Nanobody variants against an Ekhidna sigma factor

A helical glutamate, lying where a hydrophobic patch meets a run of charged residues, marks the binding site on this target, an ECF-subfamily RNA polymerase sigma-70 factor from Ekhidna. Every structure here is computed, and every binding outcome is inferred from those structures without measurement.

Target sequence: MSHNLYHKEILPASDGMYRYALSIVREPETAKDIVQDCLTKIWSIRKDLDKVEKVNAWAFRIVRNRCIEILRRNRYADLDEKVVNMRHSDPVEEQAITNDFMSLMRKVLKELPVKQQEVFHLREVEDMSYQDIAETCGLTESDVKVNIHRARKKVKEAMQKIDAYGIAN

Starting nanobody: EVQLVESGGGLVQAGGSLRLSCAASGFFFGMNIMGWYRQAPGKQRVVVASITPVGITNYANSVKGRFTISRDNAKNTVYLQMNSLKPEDTAVYYCARINPLYGPRKISWGQGTQVTVSS

Computed backbone of the complex, before any changes:
């Protein structure tokens, strides 16, 4: 039986599912509720998980679809990003340097088209393969590759601009 | 597929030097914070040094002045120069990729390389 697949494949992905949901809805409590609902749904059909070819991409697509549904219902609230949205939750000493760089990265990524932000997150934060990203987002692998390339180029340009002003060491 | 491959570990006498290297692939190296952690037998894995994409470094107090972290973004490689080695530096050293959006809460690890410092 495939009961072990839930514990082997789904539960280990739950942190990634939360990060992905948070990147879309930009509100921590909503992201938590979405992931909990998705995990509960997947648990209820856990005996059929062995029939799912790409379990990780499939699970992320469930999260994605729920996020989109929530955003459609809350369209006007979507324009009002929460004050505490994506800033951080902080560990101590190493965090000071990391927080400054994290804030810079978040600003750069915010300027990207939404599709580029999404595939970049799945690639660079969740380490998903291009094929799995394509499955998750309903895109072609070619489309995923182009958008990741464009996003990386913009990030690289932003890093070069910072370096050119002598911010390094 | 994220890969971090450490090299340069070994056995060295106290006071000696080693240079660790980490070859990285499968991710956008130029945006990631890179680091070295170490784990002595029976101990927790702890940070030794870190370096941002723009070259800002941090060191554990126990290694300041003796260790130097550096990176080569063109070669996707991070280094740890270890000088004035002490027996207490004996540990498995791990290359770490620290996610720039989630920091220490999202780390990818290499396999580790053993460093043994004899007295």
């Amino acid at each position: 039986m495939s009961h072990n697949l839930y514990h082997k494949e789904i539960l280990p992905a739950s942190d990634g599912m939360y990060r992905y949901a948070l990147s879309i809805v930009r509100e921590p409590e909503t992201a938590k509720d979405i992931v909990q609902d998705c995990l509960t749904k997947i648990w209820s059909i856990r005996k059929d998980l062995d029939k799912v070819e790409k379990v990780n991409a499939w699970a992320f697509r469930i999260v994605r679809n729920r996020c989109i549904e929530i955003l459609r219902r809350n369209r006007y609230a979507d324009l009002d990003e929460k004050v505490v949205n994506m800033r951080h939750s902080d560990p101590v000493e190493e965090q000071a340097i990391t927080n400054d760089f994290m804030s810079l990265m978040r600003k750069v990524l915010k300027e990207l088209p939404v599709k580029q932000q999404e595939v970049f997150h799945l690639r660079e934060v969740e380490d998903m393969s291009y094929q799995d990203i394509a499955e998750t987002c309903g895109l072609t692998e070619s489309d995923v590759k182009v958008n990741i390339h464009r996003a990386r180029k913009k990030v690289k340009e932003a890093m070069q601009k910072i370096d050119a002003y002598g911010i390094a060491n | 597929e994220v890969q971090l491959v450490e090299s340069g570990g070994g056995l060295v006498q106290a006071g000696g030097s080693l240079r660790l290297s980490c070859a990285a692939s499968g991710f956008f190296f130029g945006m990631n914070i890179m680091g070295w952690y170490r784990q002595a037998p029976g101990k927790q894995r702890v940070v030794v040094a870190s370096i941002t994409p723009v070259g800002i470094t941090n060191y554990a107090n126990s290694v300041k002045g003796r260790f130097t972290i550096s990176r080569d973004n063109a070669k996707n490689t991070v280094y740890l120069q270890m000088n004035s080695l002490k027996p207490e530096d004996t540990a498995v050293y791990y290359c770490a990729r620290i996610n720039p959006l989630y920091g220490p809460r999202k780390i990818s690890w290499g396999q580790g390389t053993q460093v043994t410092v004899s007295s």

Numbering is sequential along each chain and follows no antibody scheme. The glutamate is target E124, which initially touches binder F28 and M31 in CDR1 and hydrogen-bonds through its backbone to binder R97 and N99 in CDR3. Each mutant is compared with the template, meaning the best design so far.

1. F28M/M31L is predicted to bind more weakly, so the template stands. In CDR1, M28 keeps the backbone hydrogen bond to target E124 and the packing on R152, but loses the ring's contacts with F120 and V155. Binder residue 31 moves from target M105, F120 and E124 to V155 and M159. Neither side chain now covers target F120, which may explain the result.

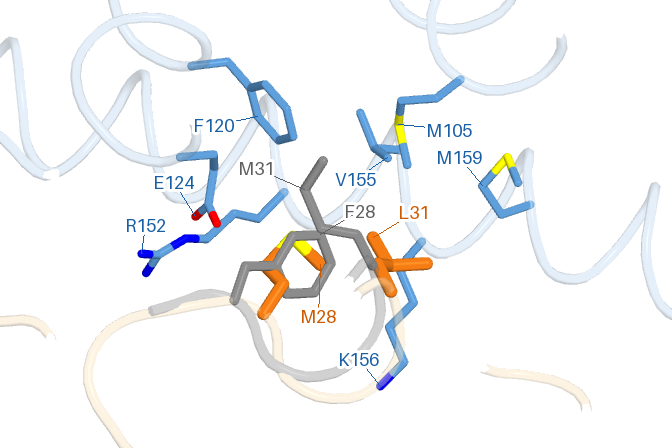
F28M/M31L, with old side chains in gray, new ones in orange and target residues, including F120, V155 and M159, in blue. Dashes in these pictures mark polar contacts in a single prediction; only those that persist from model to model count as bonds in the text.

2. R97F is predicted to bind far more weakly and is discarded. At the base of CDR3, the arginine hydrogen-bonds to the backbone of target E124 and forms a salt bridge with D127. A phenyl ring can do neither, a likely cause, although the mutant cannot be placed reliably on the target.

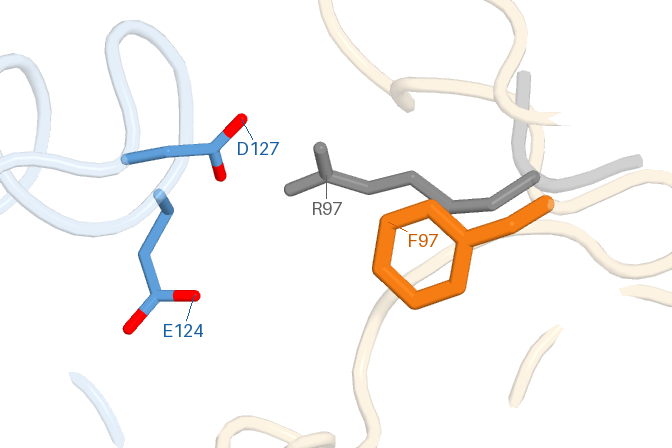
R97F beside target E124 and D127.

3. With G26Y/F27R, predicted binding is much weaker, and the template is retained. In CDR1, G26 makes a backbone hydrogen bond to target R123, while F27 only grazes target E124. Tyrosine might disturb a loop shape that glycine permits, but the modelled complex is too uncertain to show this, and either edit could be responsible.

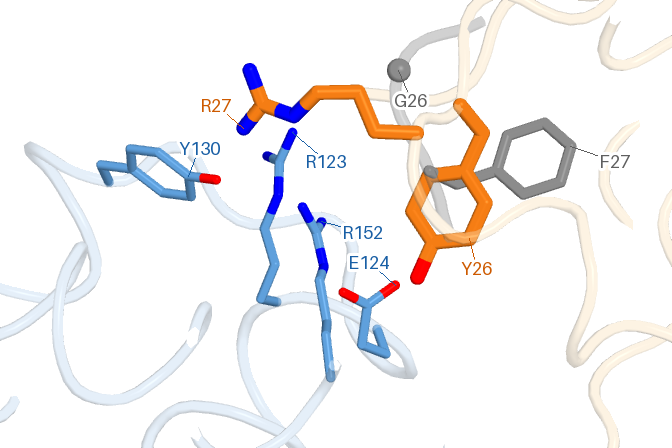
G26Y/F27R laid onto the template's pose, near target R123, E124, Y130 and R152.

4. G103P is predicted to bind more tightly and becomes the template. The CDR3 glycine scarcely reaches target T98 and M102, whereas proline rests against L22. The nanobody shifts, bringing its F28, V54 and P100 against target M159, F101 and M102, respectively, while giving up some CDR1 contacts, including the bond to target R123. Proline plausibly helps by adding nonpolar surface and stiffening the loop.

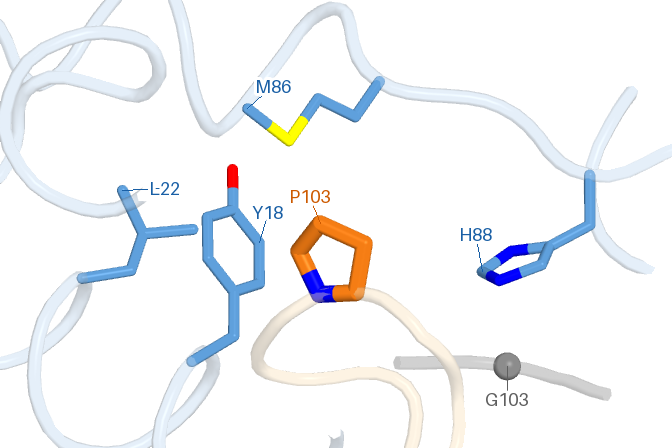
G103P, with the old binder laid onto the new pose, near target Y18, L22, M86 and H88.

5. The R97H mutant is predicted to bind more weakly and is set aside. Histidine merely brushes target E124, without arginine's hydrogen bond or its salt bridge to target D127. Binder K106 loses its own bridge to that aspartate as well. A shorter, mostly neutral side chain seems a poor substitute here.

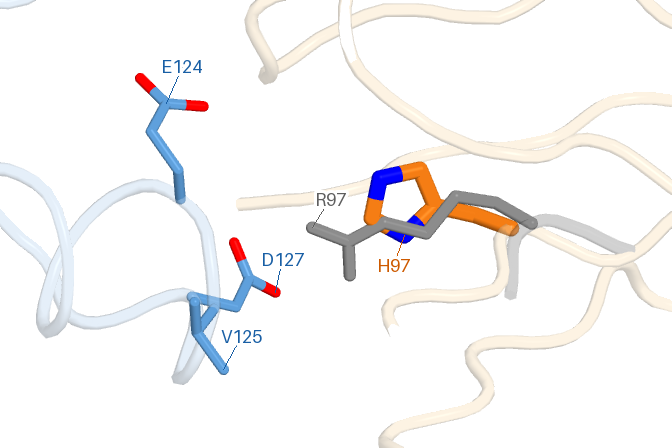
R97H with target E124, V125 and D127.

6. Far weaker binding is predicted for R105E/K106W, leaving the template unchanged. These basic CDR3 residues form salt bridges with target E93 and D127, respectively. In the shifted mutant, binder E105 lies near the like charge of target E94, and binder W106 leans on D127 without balancing its charge. Poorer electrostatics is the likely cause, though the edits are not separated.

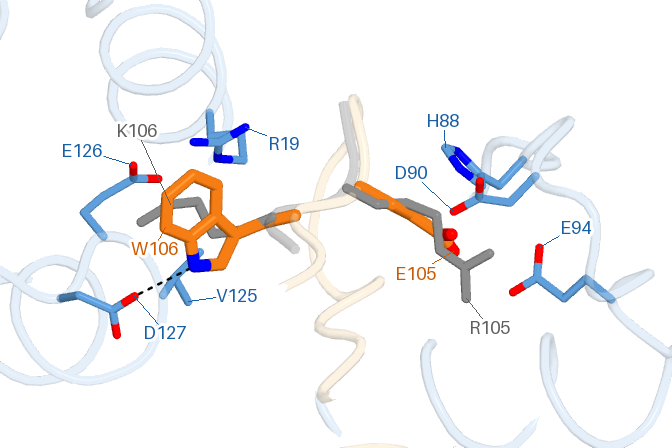
R105E/K106W among target R19, D90, E94, E126 and D127.

7. F28W/R105N is predicted to bind more tightly, and both edits are carried forward. In CDR1, tryptophan keeps target F120, V155 and K156 and adds packing on E124 and R152, although the M159 contact and the backbone bond to E124 disappear. In CDR3, N105 gives up the salt bridge to target E93 and only skims R19. The broader ring may outweigh these losses, but neither edit is tested alone.

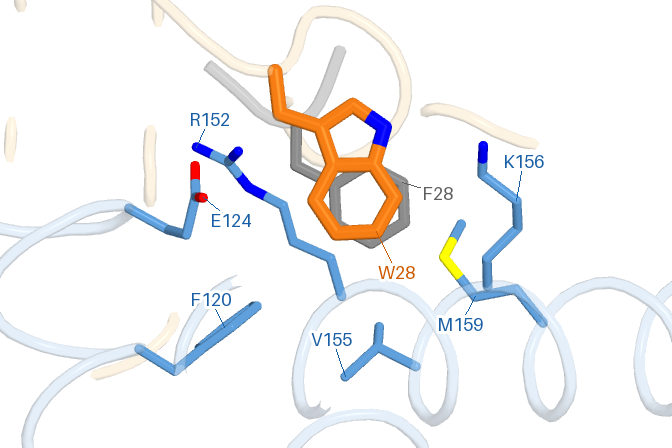
F28W against target F120, E124, R152, V155 and K156.

8. Y102N weakens predicted binding and is not kept. The CDR3 tyrosine spans target R19, L22, S23 and H121. Asparagine retains R19 and H121, even hydrogen-bonding to the latter, but loses L22 and S23 as the pose shifts. The new bond apparently cannot replace the ring's coverage.

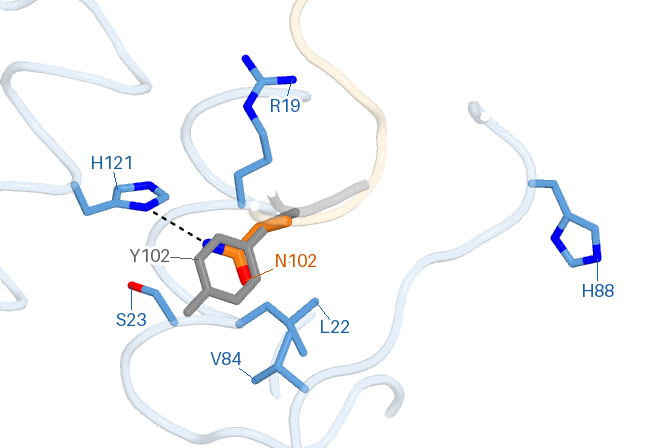
Y102N near target R19, L22, S23 and H121.

9. W28M/M31L is predicted to bind more tightly and takes over as the template. Binder M28 keeps the tryptophan's packing partners and restores the backbone bond to target E124. Binder L31 holds target M105 and F120 and adds F101 and M159. The same CDR1 pair misses F120 in mutant 1, but here it accompanies binder P103 and N105 and is compared with a different template. The value of these side chains appears to depend on how the rest of the binder seats them.

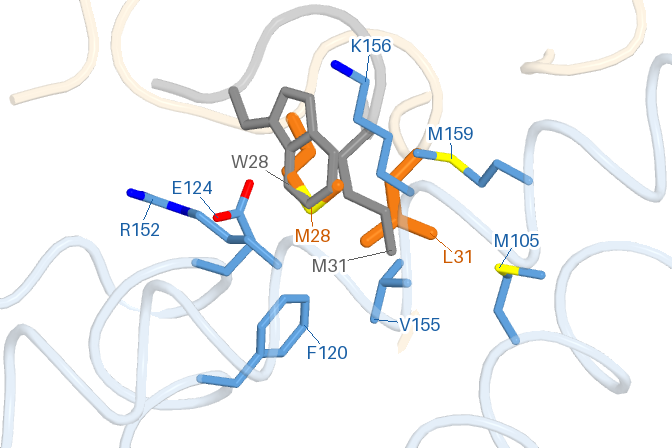
W28M/M31L with target M105, F120, E124 and M159.

10. R97E/L101F is predicted to bind more weakly, and both CDR3 edits are dropped. Binder E97 loses the hydrogen bond to target E124 and finds no lasting partner in this acidic region. At binder position 101, phenylalanine keeps target L109, V125 and the backbone bond to R106, but trades packing on M102 and R106 for M105 and F120. The pose shifts, and binder M28 loses target F120 and its bond to E124. Charge reversal, added bulk or both could be responsible.

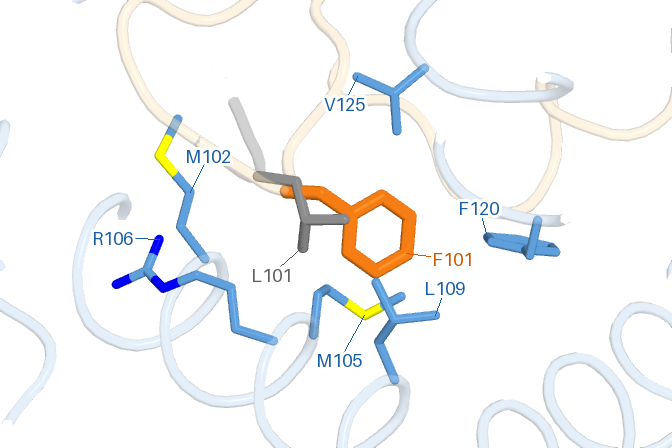
L101F among target M102, M105, R106, L109, F120 and V125.

11. For N99Q/P104N, the prediction is much weaker binding, so the template stays. In CDR3, Q99 still touches target V125, while N104 keeps proline's contacts with target D15 and R19 and adds a hydrogen bond to D15. Some packing is lost elsewhere, including binder L31 on target M159, but the contacts do not explain so large a decline.

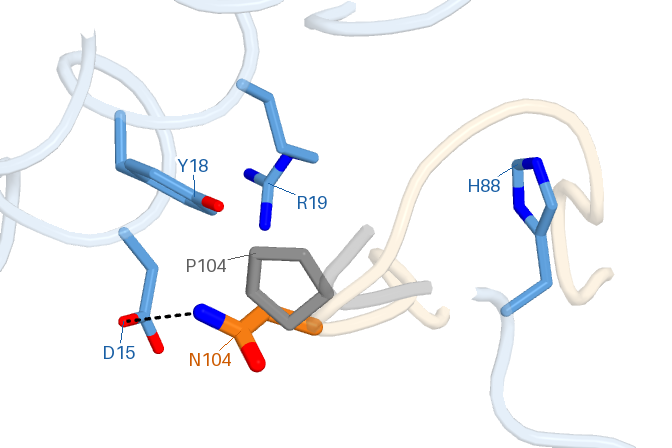
P104N beside target D15, Y18, R19 and H88.

12. P103M is predicted to bind more weakly and is rejected. The CDR3 proline now sits against target L22 and M86, whereas methionine makes only glancing contacts with Y18, R19, L22 and others. Hydrophobicity alone seems insufficient without the compact ring.

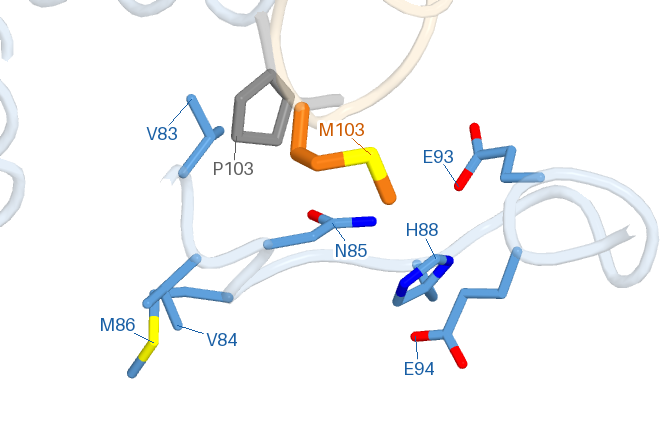
P103M near target V84, M86, H88 and E93.

13. The T52V/P104I mutant is predicted to bind far more weakly and goes no further. In CDR2, valine loses threonine's faint contacts with target I97 and N99. In CDR3, I104 preserves the contacts with target D15 and R19 and adds Y18, but nearby binder L101, Y102 and K106 lose packing on target M102, V83 and V125, respectively. As in mutant 11, removing proline may loosen the loop, though neither mutant isolates that edit.

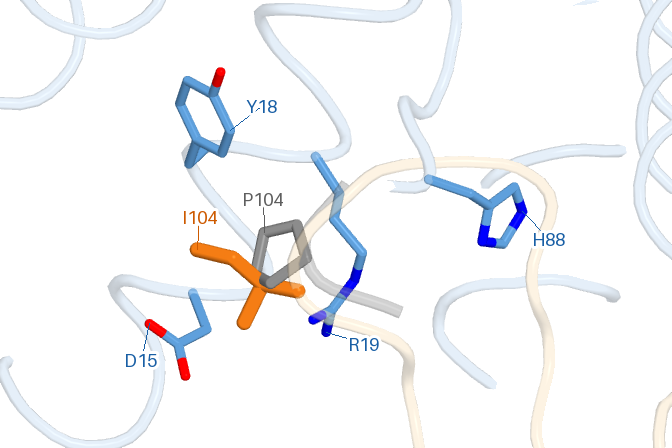
P104I with target D15, Y18, R19 and H88.

14. Predicted binding is far weaker with T52V/Y102G, and the template is kept. In CDR2, V52 stays marginal, just reaching target T98. In CDR3, glycine forfeits tyrosine's packing on target R19, L22, S23, V83 and H121, and the shifted binder loses the backbone bond from its L101 to target R106. Loss of the ring is a plausible cause, consistent with mutant 8, but T52V may contribute.

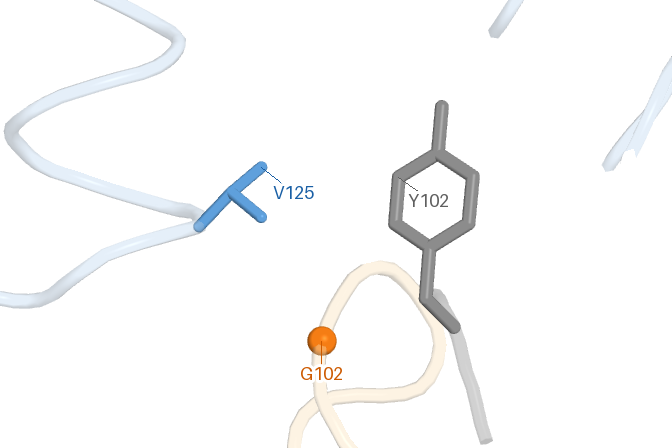
Y102G, with the old binder laid onto the new pose, near target V125.

15. P103S is predicted to bind more weakly, so proline remains. Serine lacks firm contact with target L22 and M86, and binder K106 slips off target V125. Glycine, methionine and serine all trail proline at this CDR3 position, suggesting that ring shape and backbone restraint matter.

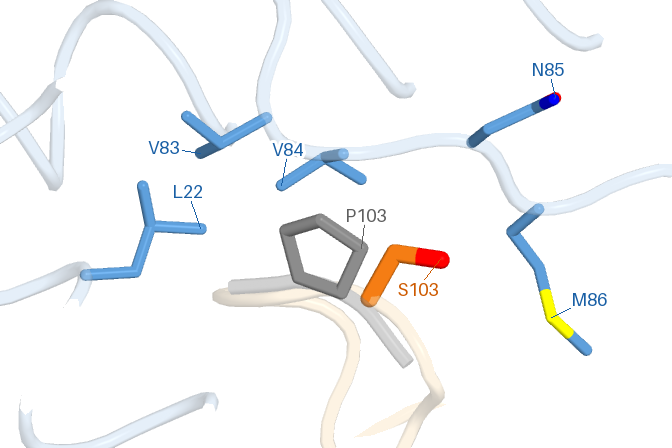
P103S beside target L22, N85 and M86.

The best design overall is mutant 9, which differs from the start by F28M/M31L/G103P/R105N. It is predicted to bind far more tightly than the start, and its interface is modelled with confidence.

Final nanobody: EVQLVESGGGLVQAGGSLRLSCAASGFMFGLNIMGWYRQAPGKQRVVVASITPVGITNYANSVKGRFTISRDNAKNTVYLQMNSLKPEDTAVYYCARINPLYPPNKISWGQGTQVTVSS

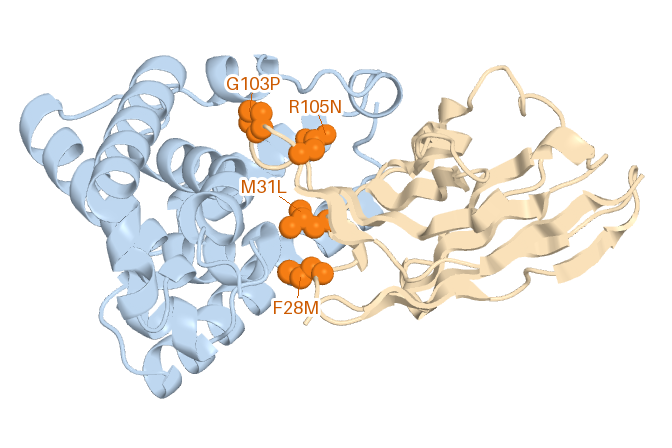
The whole final complex, with the target in pale blue, the binder in pale orange and side chains that differ from the start as orange spheres.

Against this target, the predictions favor nonpolar CDR1 side chains at positions 28 and 31 that together cover target F120, as methionine and leucine do alongside the final CDR3. Within CDR3, they favor arginine at 97 to reach the backbone of target E124, tyrosine at 102 to span target R19, L22 and H121, and proline at 103 against target L22 and M86. Binder L101, P104 and K106 also carry the interface, although their replacements are tested only in pairs of edits. The changes to avoid are removing the arginine at 97, shrinking 102, replacing proline at 103 and, less certainly, replacing proline at 104 or placing acidic side chains near the target's own.